The target is a MoaD/ThiS family protein from Sphingomonadales, or possibly one domain of it: MTDGKEARLQIELCGRLADPCGRVVEIAVPDAGLSVTAMLAALEQTHPALRQPLARGRIRACINEVVAPRDAWVAPGDLVALFPPVSGG

The starting nanobody, numbered sequentially along its chain: QWQLVESGGGLVQAGGSLRLSCTASGFTFSELVFGWYRQTAGNEREWVAFIENPGATKYADSVKGRFTISRDNAKNTVYLQMNSLKPEDTAVYYCATFEYGIYGLETYWGQGTPVTVSS

Modelled complex:
Amino acid sequence: MTDGKEARLQIELCGRLADPCGRVVEIAVPDAGLSVTAMLAALEQTHPALRQPLARGRIRACINEVVAPRDAWVAPGDLVALFPPVSGG
Amino acid sequence: QWQLVESGGGLVQAGGSLRLSCTASGFTFSELVFGWYRQTAGNEREWVAFIENPGATKYADSVKGRFTISRDNAKNTVYLQMNSLKPEDTAVYYCATFEYGIYGLETYWGQGTPVTVSS
């Protein structure tokens, strides 16, 4: 049992992002939440298989069904989805 | 051997102001996120304000507009400026930081600094 003030955040990984770790992953986060930027960094640290897909830098984040910028705040209990880049390249 | 040391607490009249400080050592300060928490007797600690690097902030609804969190990376110090204090703000205030390690999320606490707001 941890003595920290942590909560759990579930993150849906859409499309090919689901290949390494499945469609939903869960990470521990501070109970205050964290920014999308910090969430992505935490995900790379806790799930190393996602490091390469996330590092390619064009991942879209949605919070509660709204596209969110990297400085948006994610609270525990928010519905978070990550999408791979749209093919165009 | 890390350490977080809070200071600045005390007794203040309602409507007054206090500035809390949290000095960190034994960490790489610029890479850390910090939070201020508070605790009243018989209750769990609750978050009050949170700051990331390069400075994104978030506040609990009960303190928005009255409290401001800031950091000075050169002094390894996080501040909580508390204005328009109310008796309901009476609590022990704790500085915390969070780090992802081999066992997941690790939380580090200071010793706490008591704040009493008298009516």

All structures and outcomes here are computed predictions; no binding has been measured.

Against the target, the P54S+G101S variant is predicted to perform better than the starting nanobody. Position 54, in the binder's CDR2 loop, makes no lasting contact as either proline or serine. In CDR3, Ser101 grazes target Gln45 and Thr46, and the neighbouring Ile102 now rests on target Pro48. Replacing a flexible glycine may steady this loop, although neither swap can be credited alone. Both are kept in what becomes the current lead.

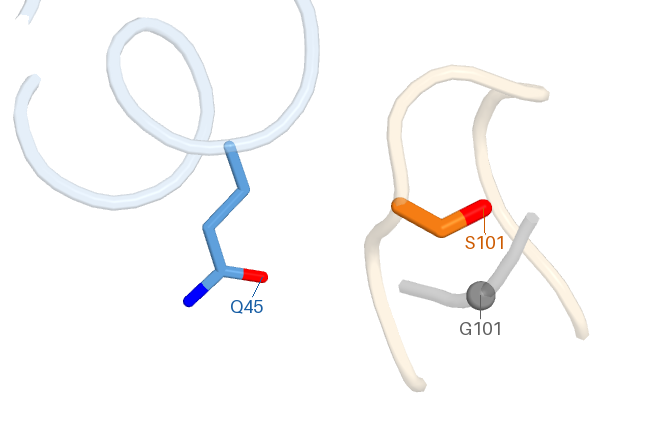
G101S beside target Gln45, with the old residue in gray, the new in orange and the target in blue. In every panel, a dashed line is a polar contact in that particular model; the text goes by what most predictions agree on, which may be fewer bonds.

Once E52Q is introduced, the nanobody is expected to bind far more weakly than the current lead. Binder Glu52 hydrogen-bonds to both the backbone and the side chain of target Ser35. Glutamine lies against target Ser35 and Trp73 but forms neither bond, and the binder's Trp47 and Tyr100 lose contact with target Asp31 and Thr46, respectively. Since size hardly changes, the site appears to need the carboxylate, whose oxygens can both accept hydrogen bonds.

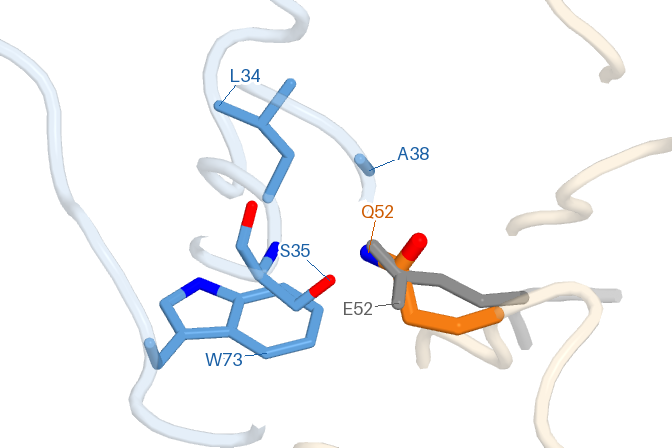
E52Q with target Leu34, Ser35, Ala38 and Trp73.

Should F50K be adopted, the model predicts that the target will be held far more weakly. In the lead, Phe50 of CDR2 covers target Pro30 and Ala32; with lysine, the binder cannot be placed reliably. A plausible cause is the cost of burying a charge against this nonpolar patch.

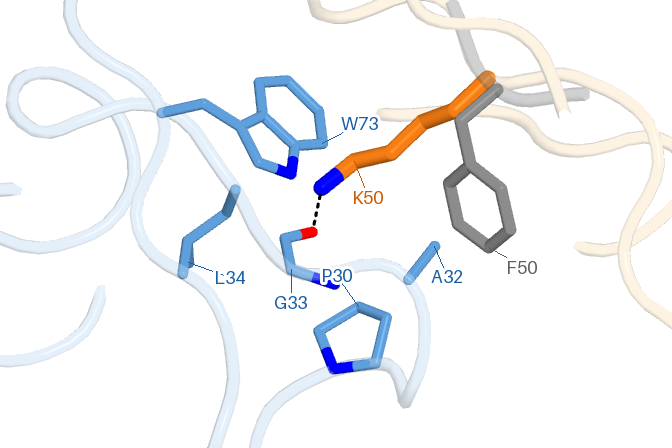
F50K with target Pro30, Ala32, Leu34 and Trp73.

Relative to the current lead, E106P makes the nanobody a much poorer predicted binder. Its Glu106 has no stable partner on the target, and the variant yields no dependable complex, so contacts do not explain the loss. Proline restricts the backbone and lacks an amide hydrogen, which may distort CDR3 between Leu105 and Thr107, both of which touch the target.

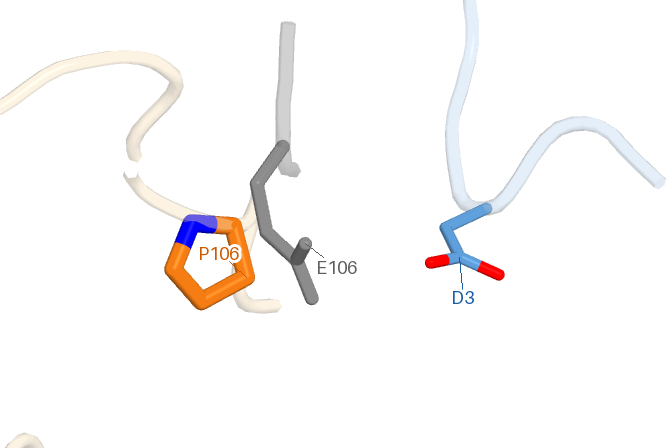
E106P, superimposed on the lead's pose, with target Asp3.

Per the model, Y100G+T107N probably lowers affinity a great deal. In the lead, Tyr100 hydrogen-bonds to the backbone of target Ala28 and lies along the target's helical residues Ala42, Gln45 and Thr46, while binder Thr107 meets target Gly4. The variant settles into no convincing arrangement. Removal of the large ring is the natural suspect, but its effect cannot be separated from that of T107N.

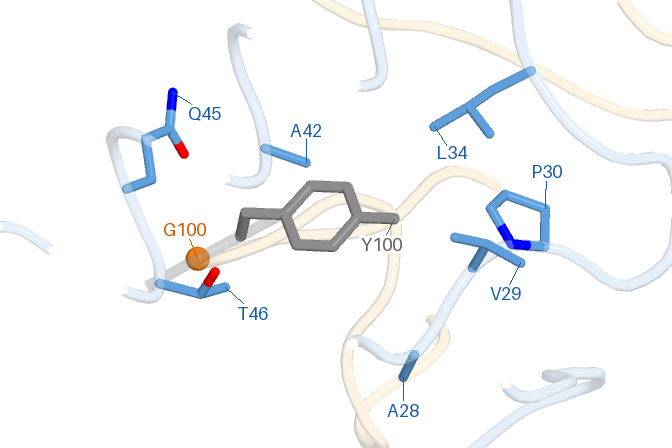
Y100G, superimposed on the lead's pose, with target Ala28, Ala42, Gln45 and Thr46.

The E52G+S101N form performs far worse against the target than the current lead in the prediction. Binder Asn101 brushes target Gln45 and Thr46 much as serine does, whereas Gly52 gives up the bonds to target Ser35 and the contact with target Trp73. This points to the missing glutamate as the likelier cause, though the swaps come as a pair.

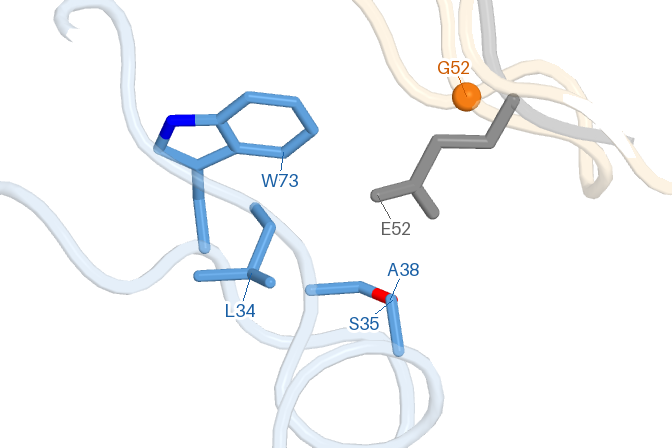
E52G with target Leu34, Ser35, Ala38 and Trp73.

Once F98Y is introduced, the modelled nanobody becomes a weaker binder than the lead. Either ring at this CDR3 position sits on target Pro30, so the contacts leave the difference unexplained. The added hydroxyl may be partly buried without a hydrogen-bond partner. Phenylalanine stays.

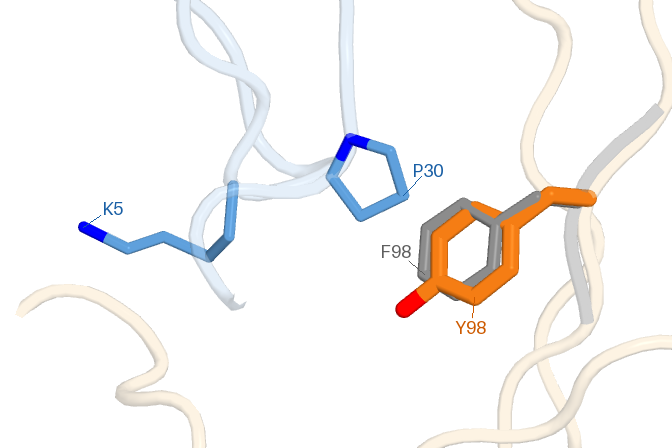
F98Y with target Lys5 and Pro30.

Should Y103R be adopted, the target is expected to be held more tightly. Neither tyrosine nor arginine at this CDR3 position engages the target consistently, and the only new contact lies elsewhere, where binder Glu52 fits more closely against target Ser35. The benefit may be indirect, through loop shape or charge, but the contacts do not establish this. Arg103 joins the current lead.

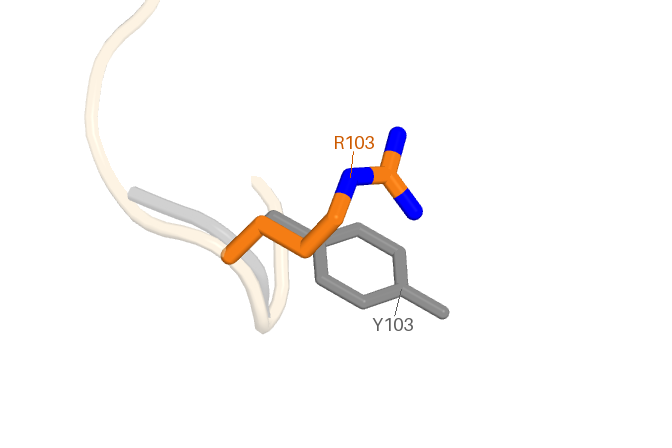
Y103R, with no target residue near enough to be drawn.

Relative to the current lead, V33Y makes the nanobody a better predicted binder. Valine at this CDR1 position has no regular contact, while the longer tyrosine reaches target Leu34 and Ala38. The binder's Phe50 and Tyr100 also close on target Leu34, and its Thr107 gains a hydrogen bond to target Glu6. Surrounding a leucine with aromatic rings buries nonpolar surface, which may contribute, as may simply replacing the valine. Tyr33 is carried forward.

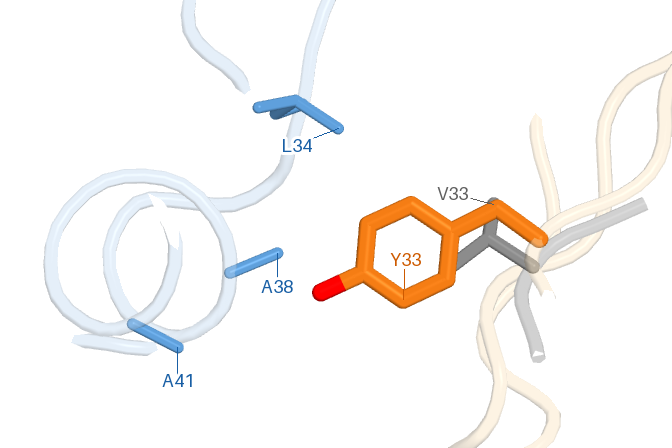
V33Y with target Leu34, Ala38 and Ala41.

Per the model, Y33T+S101N probably leaves affinity about where it is. Binder Thr33 falls short of target Leu34 and Ala38, and Asn101, like serine, only skims target Gln45 and Thr46. The binder's Phe50 and Tyr100 withdraw from target Leu34, and Tyr100 from target Thr46 too. The contacts do not explain why these losses cost so little, but the aromatic cluster is evidently dispensable in this combination. The lead is unchanged.

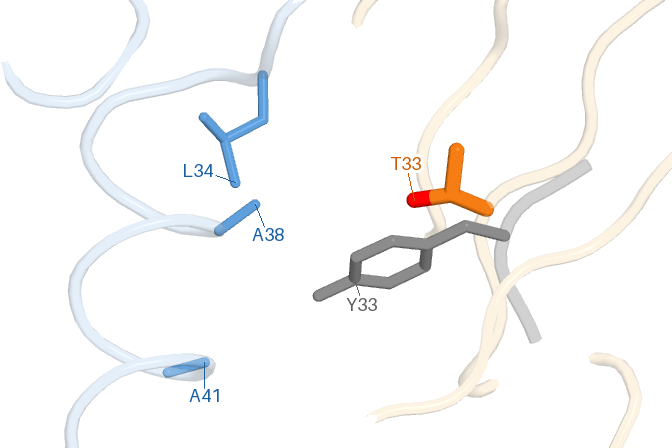
Y33T with target Leu34, Ala38 and Ala41.

Against the target, the Y33T+F98L form is computed to perform on a par with the current lead. Threonine again forfeits the tyrosine's contacts, while binder Leu98 takes over on target Pro30, suggesting that a nonpolar side chain can serve there without a ring. Binder Tyr37 also parts from target Asp31, and binder Phe50 from target Leu34, with no evident net penalty. Neither swap is kept.

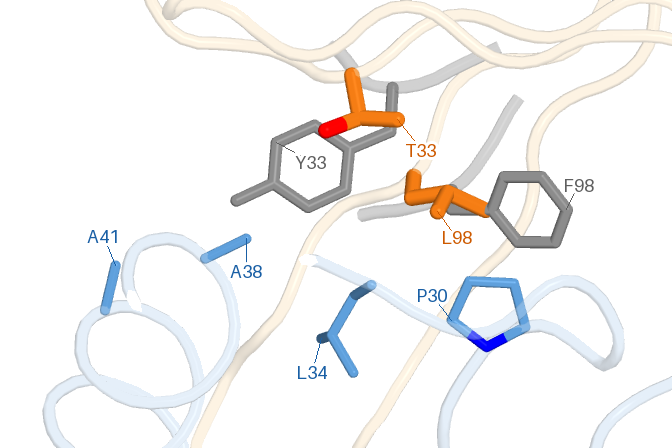
Y33T+F98L with target Pro30, Leu34, Ala38 and Ala41.

Once E52F is introduced, predicted binding becomes much weaker than the lead's. The ring touches target Leu34, Ser35 and Trp73 but cannot reproduce the glutamate's hydrogen bonds. The binder's Tyr33 and Phe50 lose target Leu34, and its Thr107 loses the bond to target Glu6. Nonpolar bulk seems a poor substitute for a matched polar interaction.

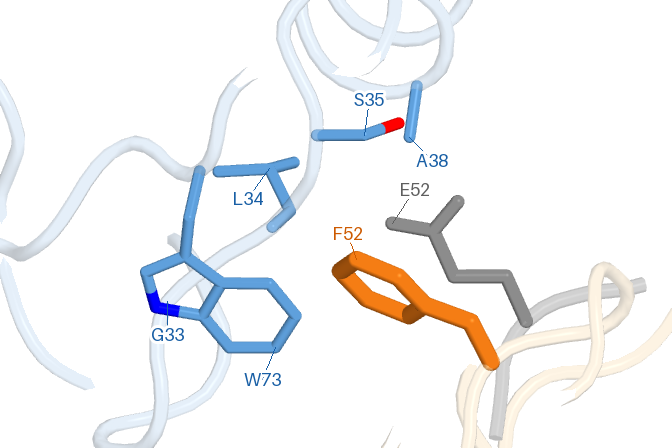
E52F with target Leu34, Ser35, Ala38 and Trp73.

Should E106R be adopted, the model expects the target to be held about as tightly as before. Binder Glu106 makes only glancing contact with target Glu6; arginine makes none that lasts, and the adjacent Thr107 loses its hydrogen bond to that same residue. Tolerance of a charge reversal supports the inference that proline's difficulty here lies in the backbone. The lead retains glutamate.

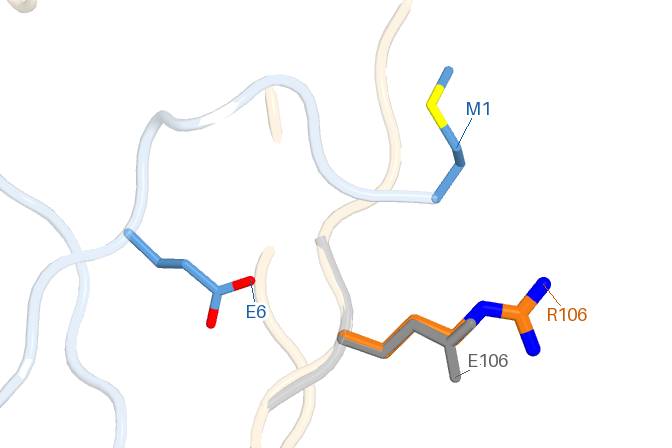
E106R with target Met1 and Glu6.

Relative to the current lead, Y33V+E52D yields a far poorer binder in the model. Binder Asp52 still hydrogen-bonds to the side chain of target Ser35 and touches target Ala38, but the backbone bond is gone. With valine back at position 33, the rings around target Leu34 disengage, and binder Leu105 leaves target Pro30. Aspartate may be too short, although undoing the earlier V33Y gain could account for part of the decline.

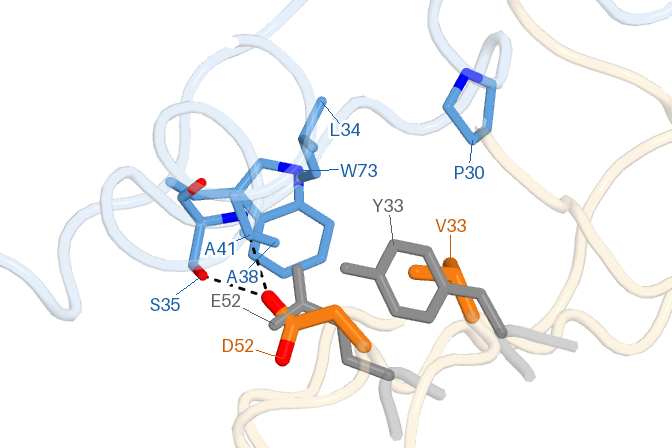
Y33V+E52D with target Pro30, Leu34, Ser35, Ala38 and Trp73.

Per the model, E52W probably lowers affinity sharply from that of the lead. Tryptophan spreads over target Leu34, Ala38 and Trp73 and forms no bond to target Ser35. Binder Phe50 loses target Leu34 and Trp73, and binder Tyr37 loses its close fit against target Asp31. The indole seems to crowd its neighbour as well as sacrificing the polar anchor.

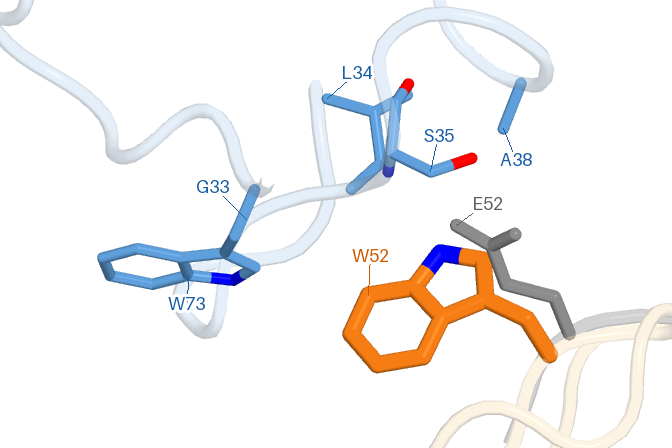
E52W with target Leu34, Ser35, Ala38 and Trp73.

Against the target, the F50V+G104L form is predicted to perform about as well as the current lead. Binder Val50 keeps target Ala32 and Trp73 but releases Pro30 and Leu34, and binder Leu104 lacks the glycine's faint contact with target Thr46. Nearby in CDR3, Tyr100 and Leu105 lose target Leu34 and Glu6, respectively, and Ile102 loses a backbone hydrogen bond with target Gln45. Binder Tyr33 may compensate, since it now meets target Pro30 and hydrogen-bonds to the backbone of target Gly33. The pair is not adopted.

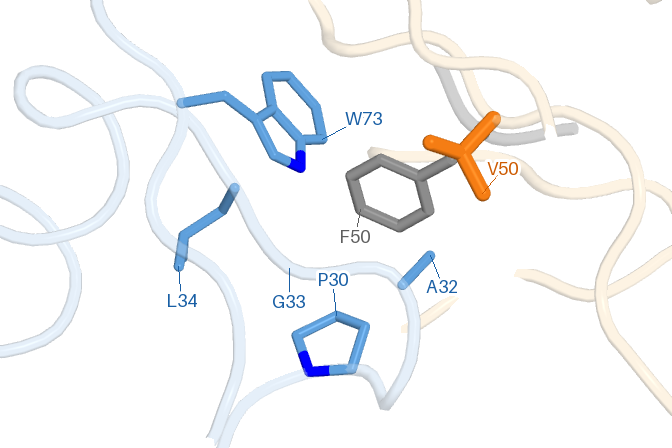
F50V with target Pro30, Ala32, Gly33, Leu34 and Trp73.

The best-ranked design carries V33Y+P54S+G101S+Y103R, has a confidently modelled interface and is predicted to bind far better than the start: QWQLVESGGGLVQAGGSLRLSCTASGFTFSELYFGWYRQTAGNEREWVAFIENSGATKYADSVKGRFTISRDNAKNTVYLQMNSLKPEDTAVYYCATFEYSIRGLETYWGQGTPVTVSS

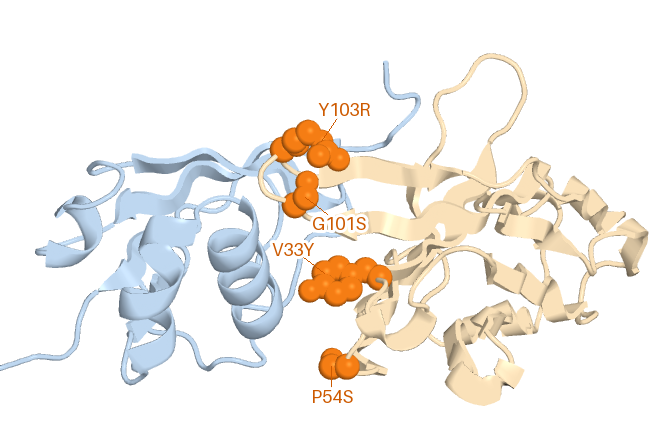
The final complex, with the target in pale blue, the binder in pale orange and the side chains that differ from the start as orange spheres.

For this target, the predictions favor a precise polar anchor beside a more adaptable nonpolar surface. The anchor is binder Glu52, bonded to both backbone and side chain of target Ser35. Binder positions 50 and 98, near target Pro30, suit nonpolar residues: phenylalanine serves at both, and valine and leucine, respectively, are tolerated in paired swaps. At binder position 33, tyrosine is preferred to valine, though variants with threonine and a second swap keep pace.

The favored CDR3 lays Tyr100 and Ile102 against the target's helical residues and Leu105 across its strand from Ala28 to Pro30. It also carries Ser101, whose benefit is not separated from that of Ser54, and Arg103, which helps without a steady contact. In the framework, Tyr37, Glu44, Arg45 and Trp109 surround target Lys5, with Glu44 supplying a salt bridge, while Trp47 meets target Ala32 and Lys58 meets target Trp73; no variant tests these positions.

The predictions argue against an amide or an aromatic ring at binder position 52, lysine at 50, tyrosine at 98 and proline at 106. Less certainly, because the evidence comes from paired swaps, they also disfavor shortening the binder's Glu52 or stripping the side chain from its Tyr100.